The binder covers a patch of strands and adjoining loops on uL24, a protein of the large subunit of the bacterial ribosome. The patch mixes hydrophobic side chains with acidic and basic ones, and the binder is a nanobody (VHH).

Target sequence: MPRFIRTKNVNEHAVKTKVKRGDEVVVLAGKEKGRRGKVVSVDSKTMKCIVEGLNEYKKHVKSQPGGQPGGIITIAMPIHLSNVMVIDKTTGKPTRVGRRWVNDRWLRYAKVSDQLIDSE

Starting nanobody: QVQLVETGGGLVQAGGSLRLSCATSGFKFSLNVNGWYRQAPGKERELVASINLGGRIDYADSVKGRFTISRDNAKNTISLEMNSLKPDDTAVYYCNINSFYDPGATNWGQGTQVTVSS

The predicted pose of the binder on its target:
Amino acid sequence: MPRFIRTKNVNEHAVKTKVKRGDEVVVLAGKEKGRRGKVVSVDSKTMKCIVEGLNEYKKHVKSQPGGQPGGIITIAMPIHLSNVMVIDKTTGKPTRVGRRWVNDRWLRYAKVSDQLIDSE
Amino acid sequence: QVQLVETGGGLVQAGGSLRLSCATSGFKFSLNVNGWYRQAPGKERELVASINLGGRIDYADSVKGRFTISRDNAKNTISLEMNSLKPDDTAVYYCNINSFYDPGATNWGQGTQVTVSS
């Protein structure tokens, strides 16, 4: 049976993102530029993420009969992945992310330090 | 459509504790703020505690230090642990979703009654 699968390359080129939940990132542009935070979720379809404590907006909601009570809520807005960069834990510096084949799977590594980001 | 079911209410003496739970519809990468609200007889519904998609938690001043909101994404539940309950906490408690892009947060459940006796 000939090999019909290049899952390594297909998965690497498909919808997988270089930023994953749990990463520490720095924001590269906009009002949060230079601030750091932990990624709490990633949406690979929209290429956006939610970063803990960043890109938050307060909204005043007016009270309405039978509806939403009035008050202030805080909305977390997503940040596009092009506007964040992973922080390499080894050096503490922002880094581009590469992939390396280790123990039968693709793992991310920090290009600035050549160290693995993902646990084996 | 979001489905919201509140449980855990009951009758408790002042100083007691209760844990409310709310099952929410599926995990979504969204801008929704999940929260606990309450409505006492003859009063307007008020926000008690909220947790946003990024994990930020806000409490009403009247419950700070006594109530704790948490969310379990694996179980799709939101909980409110209520300690040091006072008679003024007596109300029907509702969980709900409020969204910057979906202001029609009219999806209220039946609520769960909390009654705190003296």
């Amino acid at each position: 049976m000939p090999r019909f699968i290049r899952t390594k390359n297909v998965n690497e080129h498909a919808v997988k993102t270089k930023v994953k939940r749990g990463d520490e990132v720095v924001v590269l542009a906009g009002k949060e530029k230079g601030r750091r935070g932990k990624v709490v979720s990633v949406d690979s379809k929209t290429m956006k993420c939610i970063v803990e404590g960043l890109n938050e907006y307060k909204k005043h909601v007016k009270s309405q009969p039978g509806g939403q009570p009035g008050g202030i809520i805080t909305i977390a807005m997503p940040i596009h992945l092009s506007n964040v960069m992973v922080i390499d834990k080894t050096t503490g510096k922002p880094t581009r992310v590469g992939r390396r084949w280790v123990n039968d799977r693709w793992l991310r590594y920090a290009k600035v330090s050549d160290q693995l980001i993902d646990s084996e | 459509q979001v489905q919201l079911v509140e449980t855990g209410g009951g009758l408790v003496q002042a100083g007691g504790s209760l844990r409310l739970s709310c099952a929410t519809s599926g995990f979504k990468f969204s801008l929704n703020v999940n929260g606990w609200y309450r409505q006492a007889p003859g009063k307007e519904r008020e926000l008690v505690a909220s947790i946003n998609l990024g994990g930020r938690i806000d409490y009403a001043d009247s419950v700070k230090g006594r109530f704790t909101i948490s969310r379990d994404n694996a179980k799709n539940t939101i909980s409110l642990e209520m300690n040091s309950l006072k008679p003024d906490d007596t109300a029907v408690y509702y969980c709900n979703i409020n969204s910057f892009y979906d202001p029609g947060a009219t999806n209220w459940g039946q609520g769960t009654q909390v009654t705190v006796s003296s």

Numbering runs sequentially along each chain and follows no antibody scheme. All structures here are computed, and each verdict rests on a prediction rather than a measured affinity. Every mutation is in the binder, and each mutant is built on and compared with the incumbent, the best design so far.

The first mutant combines F29H in CDR1 with G54V in CDR2. F29 has no steady contact, while G54 grazes target V40, I50, E52 and A76. This binder should bind less avidly than the starting design. No reliable pose emerges, so the cause is unclear.

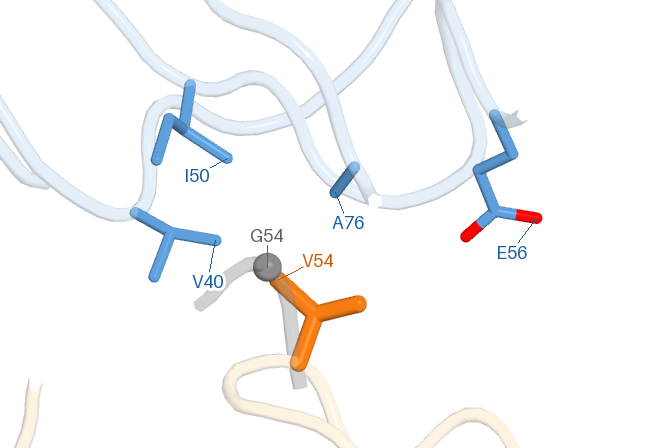
G54V beside target V40, I50, E56 and A76, with the old side chain gray, the new one orange and the target's residues blue. Each close-up shows one of several predicted models, with close polar atoms joined by dashes; the discussion ignores those that don't recur across predictions.

L31F and V33L enlarge two CDR1 side chains. L31 makes no lasting contact, and V33 rests on target I73 and I75. Against the incumbent, the pair likely loses on binding. The complex cannot be modelled with confidence, though leucine may crowd the two isoleucines.

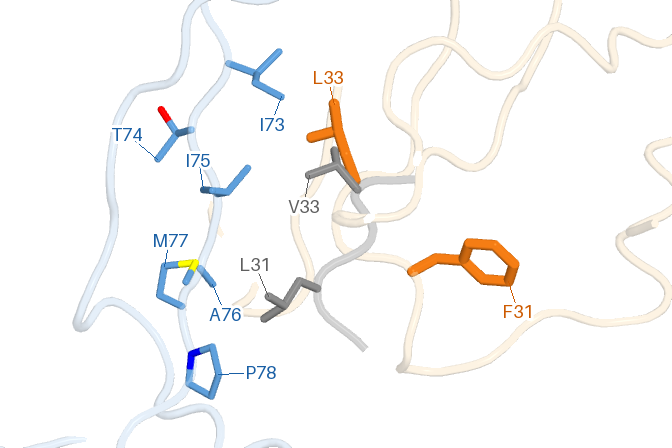
V33L and L31F near target residues I73 to P78.

L31F returns with R56S in CDR2 and F100V in CDR3. R56 forms a salt bridge with target E56 and contacts T74, but lies near the like charge of target K58. F100 lies against target I75 and M77. The prediction is a gain in affinity, and all three mutations carry forward.

S56 hydrogen-bonds to target E56, V100 keeps both hydrophobic partners, and F31 has no steady contact. Binder D58 gains a salt bridge with target K58, so removing the arginine may relieve repulsion around that lysine.

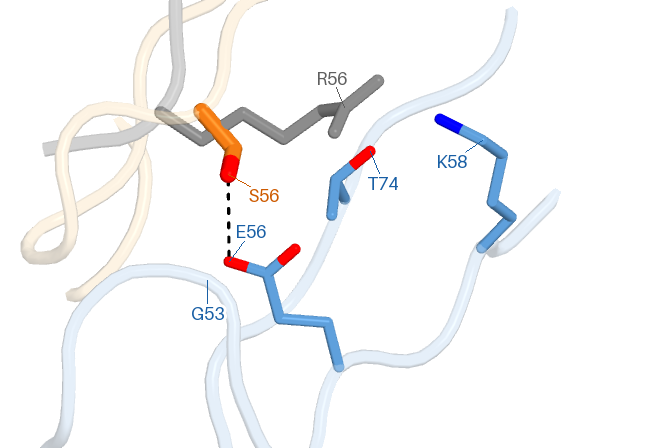
R56S with target G53, E56, K58 and T74.

S50F and G54P alter two small CDR2 residues. S50 only brushes target I72 and I73, and G54 skims target V40, E52 and G53. With these mutations, affinity will probably increase, and this mutant becomes the incumbent.

F50 packs against target I73 and I75, and P54 against target V40, I50, E52 and A76. Proline offers a compact nonpolar ring and restricts the backbone, which may both fill this site and steady the loop. CDR1 also engages, with S30 hydrogen-bonding to target D43 and F31 reaching target S41.

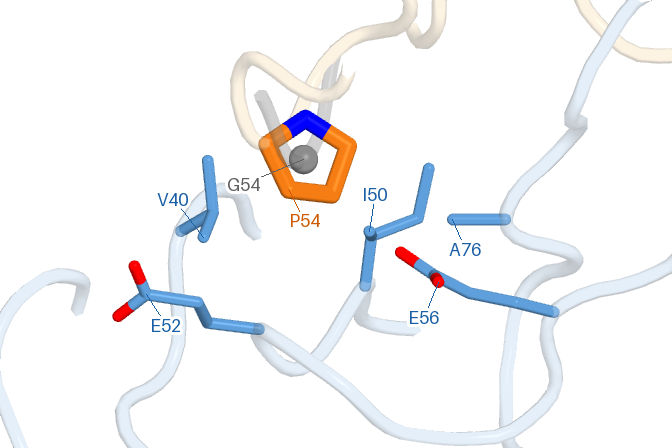
G54P among target V40, I50, E52, E56 and A76.

The next mutant carries V33G, D58Q and P103V. V33 touches target I75, and both D58 and the CDR3 residue P103 touch target I73. D58 also hydrogen-bonds to the side chain and backbone of target T74. Compared with the incumbent, this binder shows a large predicted loss of affinity.

Q58 preserves those hydrogen bonds and V103 meets target K59 and I75, but G33 loses contact. S30 and F31 let go of target D43 and S41 as F29 moves in, suggesting that glycine unsettles CDR1.

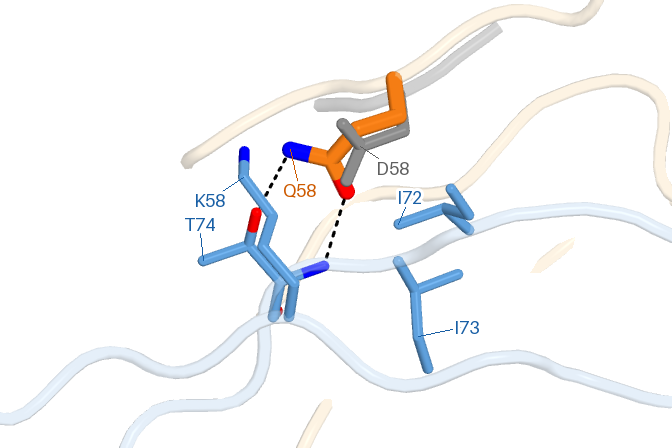
D58Q with target K58, I72, I73 and T74.

F50Y adds a hydroxyl to the ring lying on target I73 and I75, and S56R replaces a serine now only just touching target E56. This binder should bind about as avidly as the incumbent, which stays. R56 restores the salt bridge to target E56, while Y50 keeps only target I73. The effects may cancel, or both may be small.

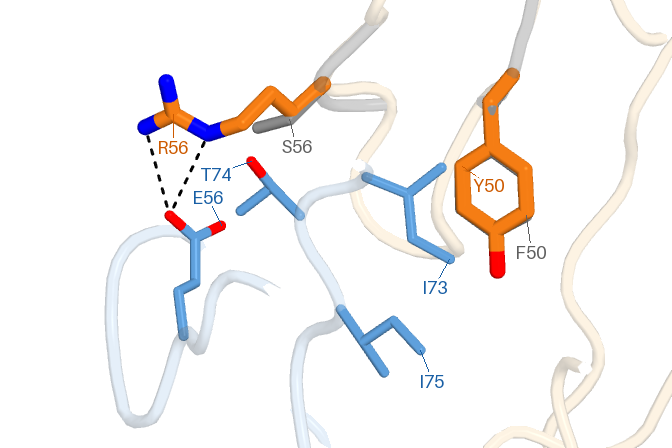
F50Y and S56R beside target E56, I73, T74 and I75.

L53F and P103L enlarge residues that contact target I50 and I73, respectively. Against the incumbent, the pair likely loses heavily on binding. F53 spreads over target V40, S41 and I50, L103 shifts to target K59, and D58 loses a hydrogen bond to target T74. The added bulk may displace neighbors that already fit.

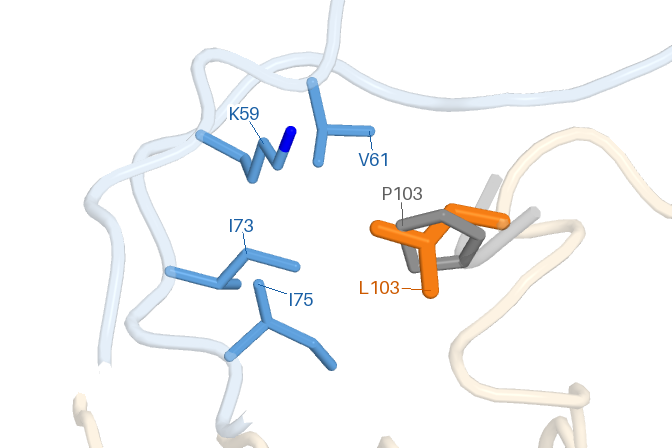
P103L with target K59, V61, I73 and I75.

N52R and S56D put charges into CDR2, where N52 hydrogen-bonds to the backbone of target T74 and S56 grazes target E56. The computed result is a steep loss in affinity, without a dependable pose. Arginine may be too long for the backbone bond, and aspartate could repel the target's glutamate.

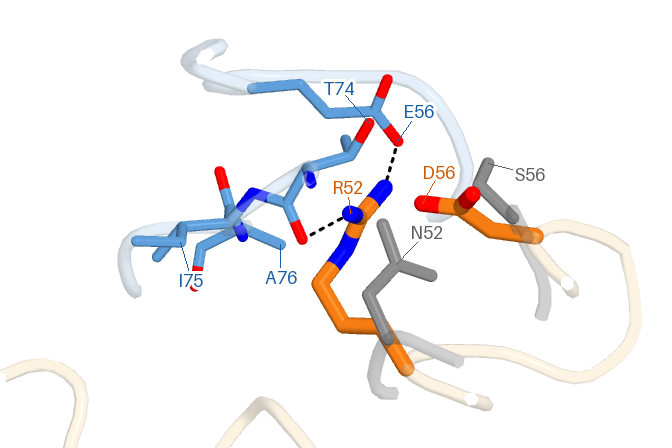
N52R and S56D near target E56, T74, I75 and A76.

N52P changes the same asparagine, and V100D replaces a valine resting on target I75 and P78. Affinity will probably fall sharply. The model settles on no convincing complex, but chemistry suggests two costs: proline cannot donate a hydrogen bond, and aspartate is poorly suited to a hydrophobic surface.

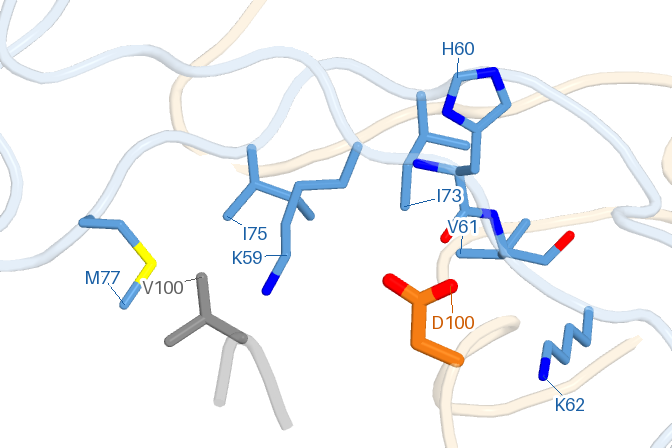
V100D, laid onto the incumbent's pose, near target K59, V61, I73, I75 and M77.

S30D, P54G and V100I alter all three CDRs. S30 hydrogen-bonds to target D43, P54 sits among target V40, I50, E52 and A76, and V100 contacts target I75 and P78. Relative to the incumbent, this binder shows a large computed loss of affinity.

I100 adds target M77, but G54 scarcely makes contact, D30 disengages, and F31 leaves target S41, V42 and K48. Repulsion between D30 and target D43, and loss of the proline's packing, are both plausible causes.

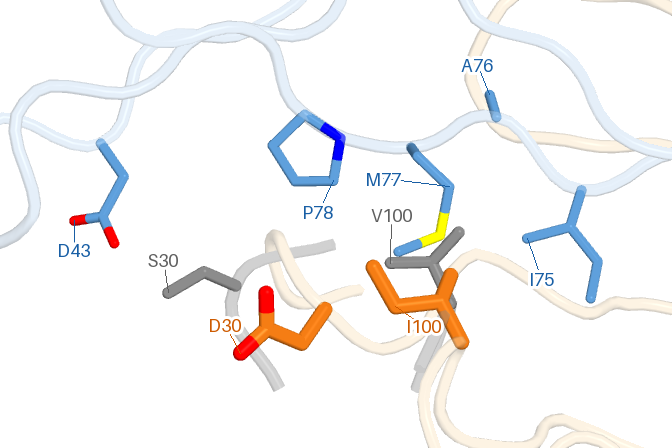
V100I and S30D with target D43, I75, A76, M77 and P78.

V33M, D58N and V100G change two valines that touch target I75 and the aspartate that bonds to target T74. This binder should bind far less avidly than the incumbent. Its placement is uncertain, though glycine would give up nonpolar packing and asparagine removes a charge near target K58.

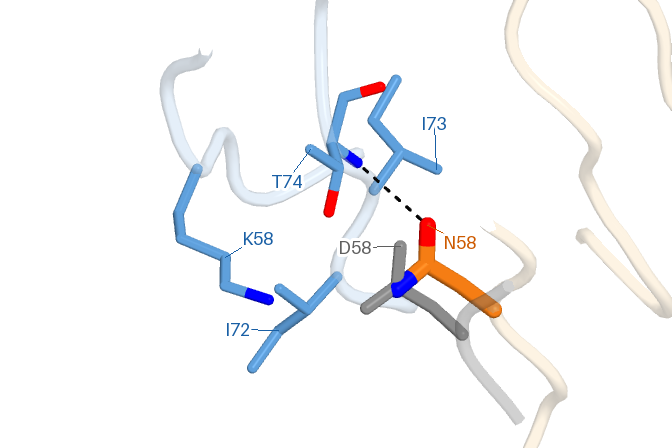
D58N beside target K58, I72, I73 and T74.

D58N next accompanies P54A and S56R, which replace the proline around target V40 and I50 and the serine beside target E56. Against the incumbent, the trio likely loses on binding.

R56 makes its salt bridge, but A54 touches its neighbors only lightly, N58 keeps just the backbone bond to target T74, and S30 releases target D43. Since S56R appeared earlier in a tie, the other two mutations are the likelier culprits.

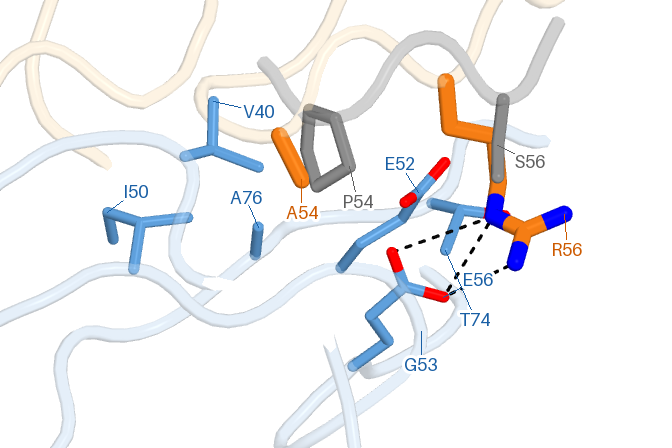
P54A and S56R with target V40, I50, E52, E56, T74 and A76.

S56Y and the CDR3 mutation G104R put large side chains where small residues graze target E56 and V61, respectively. The calculation gives a severe loss in affinity. With no trustworthy pose, contacts cannot explain it.

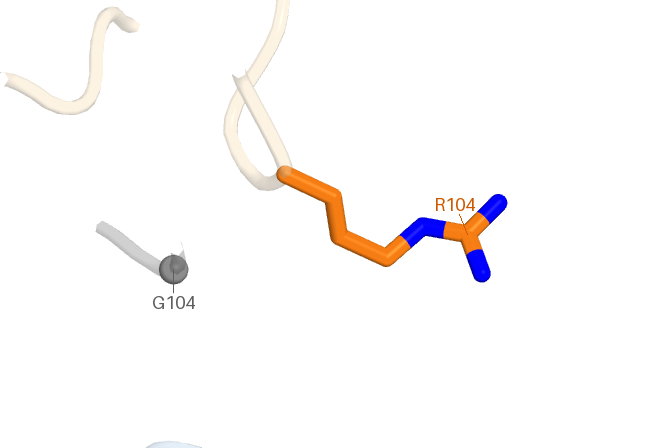
G104R, laid onto the incumbent's pose, with no target residue close enough to draw.

N32Y changes a CDR1 residue with no steady contact, while F50S removes the ring from target I73 and I75. Affinity will probably increase, and both mutations pass into the new incumbent.

Y32 has no steady contact either, and S50 still touches target I73. Framework L47 now packs on that isoleucine too, and N52 regains a hydrogen bond to target E56. The smaller serine may let the surfaces settle together, or tyrosine may shape CDR1. Either way, F50 is dispensable here, which points to P54 as the source of their earlier joint gain.

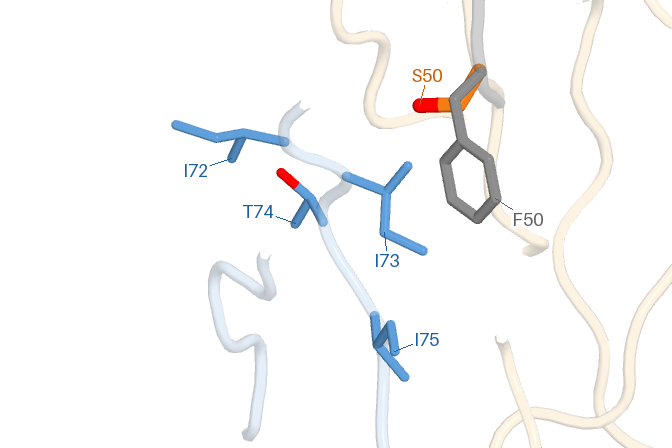
F50S beside target I72, I73, T74 and I75.

S30N, L53F and Y101F follow. S30 bonds to target D43, L53 brushes target V40, S41 and I50, and Y101 in CDR3 rests on target M77 and P78. Beside the incumbent, this binder shows a large predicted loss of affinity.

N30 keeps the hydrogen bond and F101 keeps the packing. F53 presses onto the residues leucine brushed, while F31 loses target S41 and C49, so the two rings may compete for space.

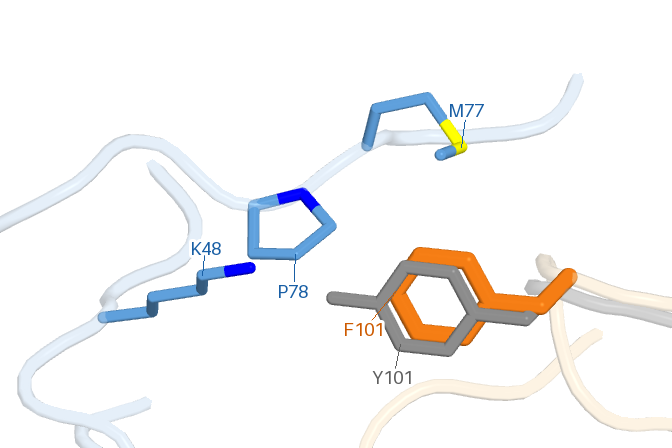
Y101F with target K48, M77 and P78.

S30N is also tried with S50D and N52I. S30 contacts target D43, S50 touches target I73, and N52 hydrogen-bonds to target E56 and the T74 backbone. This binder should bind much less avidly than the incumbent. No clear pose results, but isoleucine cannot make those side-chain bonds, and aspartate would bring charge against the target's I73.

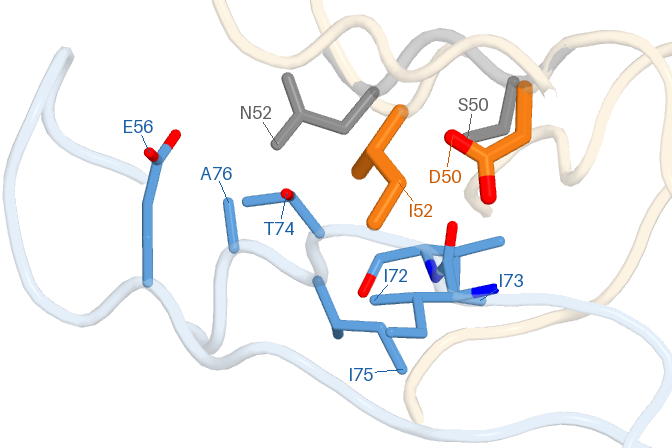
N52I and S50D, laid onto the incumbent's pose, near target E56 and I72 to A76.

F31L and S50F restore two earlier residues. F31 by now contacts target S41, D43, K48, C49, I50 and P78, and S50 touches target I73. Against the incumbent, the pair likely loses by a wide margin.

F50 regains target I75, but L31 retains only target D43, which S30 abandons. Although it had no steady contact when introduced, F31 appears to have become an anchor that leucine cannot replace.

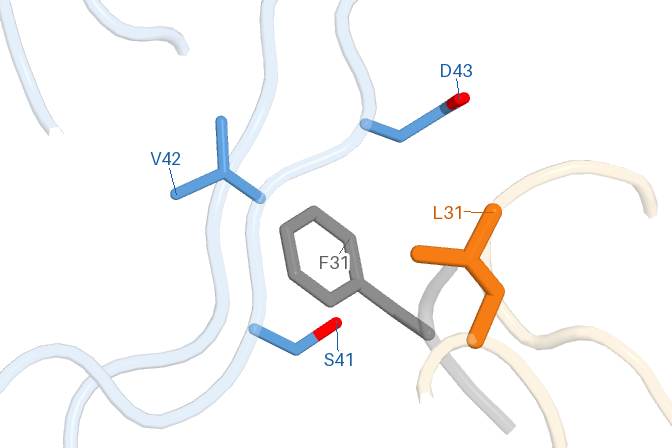
F31L beside target S41, V42 and D43, with the incumbent laid onto the mutant's pose.

L53F, D58K and P103A come together. L53 lightly touches target V40, S41 and I50, D58 pairs with target K58 and bonds to T74, and P103 lies on target K59 and I75. The prediction is a large loss in affinity, with no credible pose. Lysine facing lysine would turn attraction into repulsion, although L53F has accompanied heavy losses before.

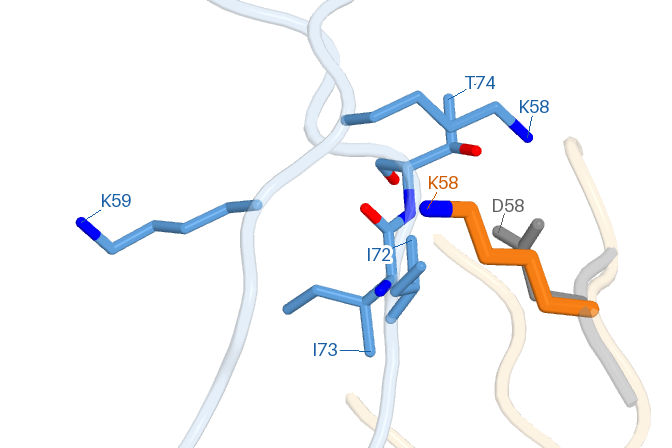
D58K, laid onto the incumbent's pose, with target K58, K59, I72, I73 and T74.

F31Y and P54D add polarity to the two rings that flank target I50. Affinity will probably drop steeply. The pose is unresolved, but the hydroxyl may lack room, and aspartate would face nonpolar target residues and the acidic E52.

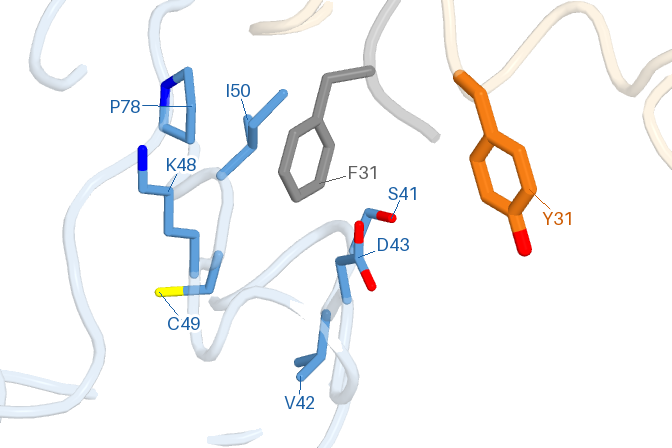
F31Y, laid onto the incumbent's pose, among target S41, V42, D43, K48, C49, I50 and P78.

The best design overall is therefore the incumbent produced by N32Y and F50S. It differs from the start by L31F, N32Y, G54P, R56S and F100V, has a confidently modelled interface, and is predicted to bind far better.

Final nanobody: QVQLVETGGGLVQAGGSLRLSCATSGFKFSFYVNGWYRQAPGKERELVASINLPGSIDYADSVKGRFTISRDNAKNTISLEMNSLKPDDTAVYYCNINSVYDPGATNWGQGTQVTVSS

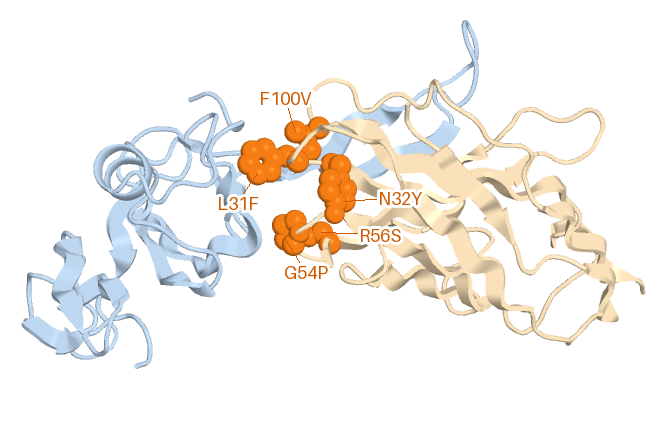
The final complex, with the target pale blue, the binder pale orange and side chains that differ from the start as orange spheres.

Because mutations always came in groups, individual roles remain inferences. The predictions favor phenylalanine at binder position 31 and proline at 54, covering the surface around target I50. In CDR3 they favor V100, Y101 and P103, which spread nonpolar surface over target I75, M77 and P78. Serine suffices at binder position 50, with framework L47 sharing target I73.

For the polar contacts they favor short side chains: S30 for target D43, N52 and S56 for target E56, and D58 for target K58, with N52 and D58 also holding target T74. They disfavor phenylalanine at binder position 53, replacing V33, N52 or D58, and acidic residues at 30, 50, 54, 56 or 100, where the charge would face a target carboxylate or a hydrophobic patch.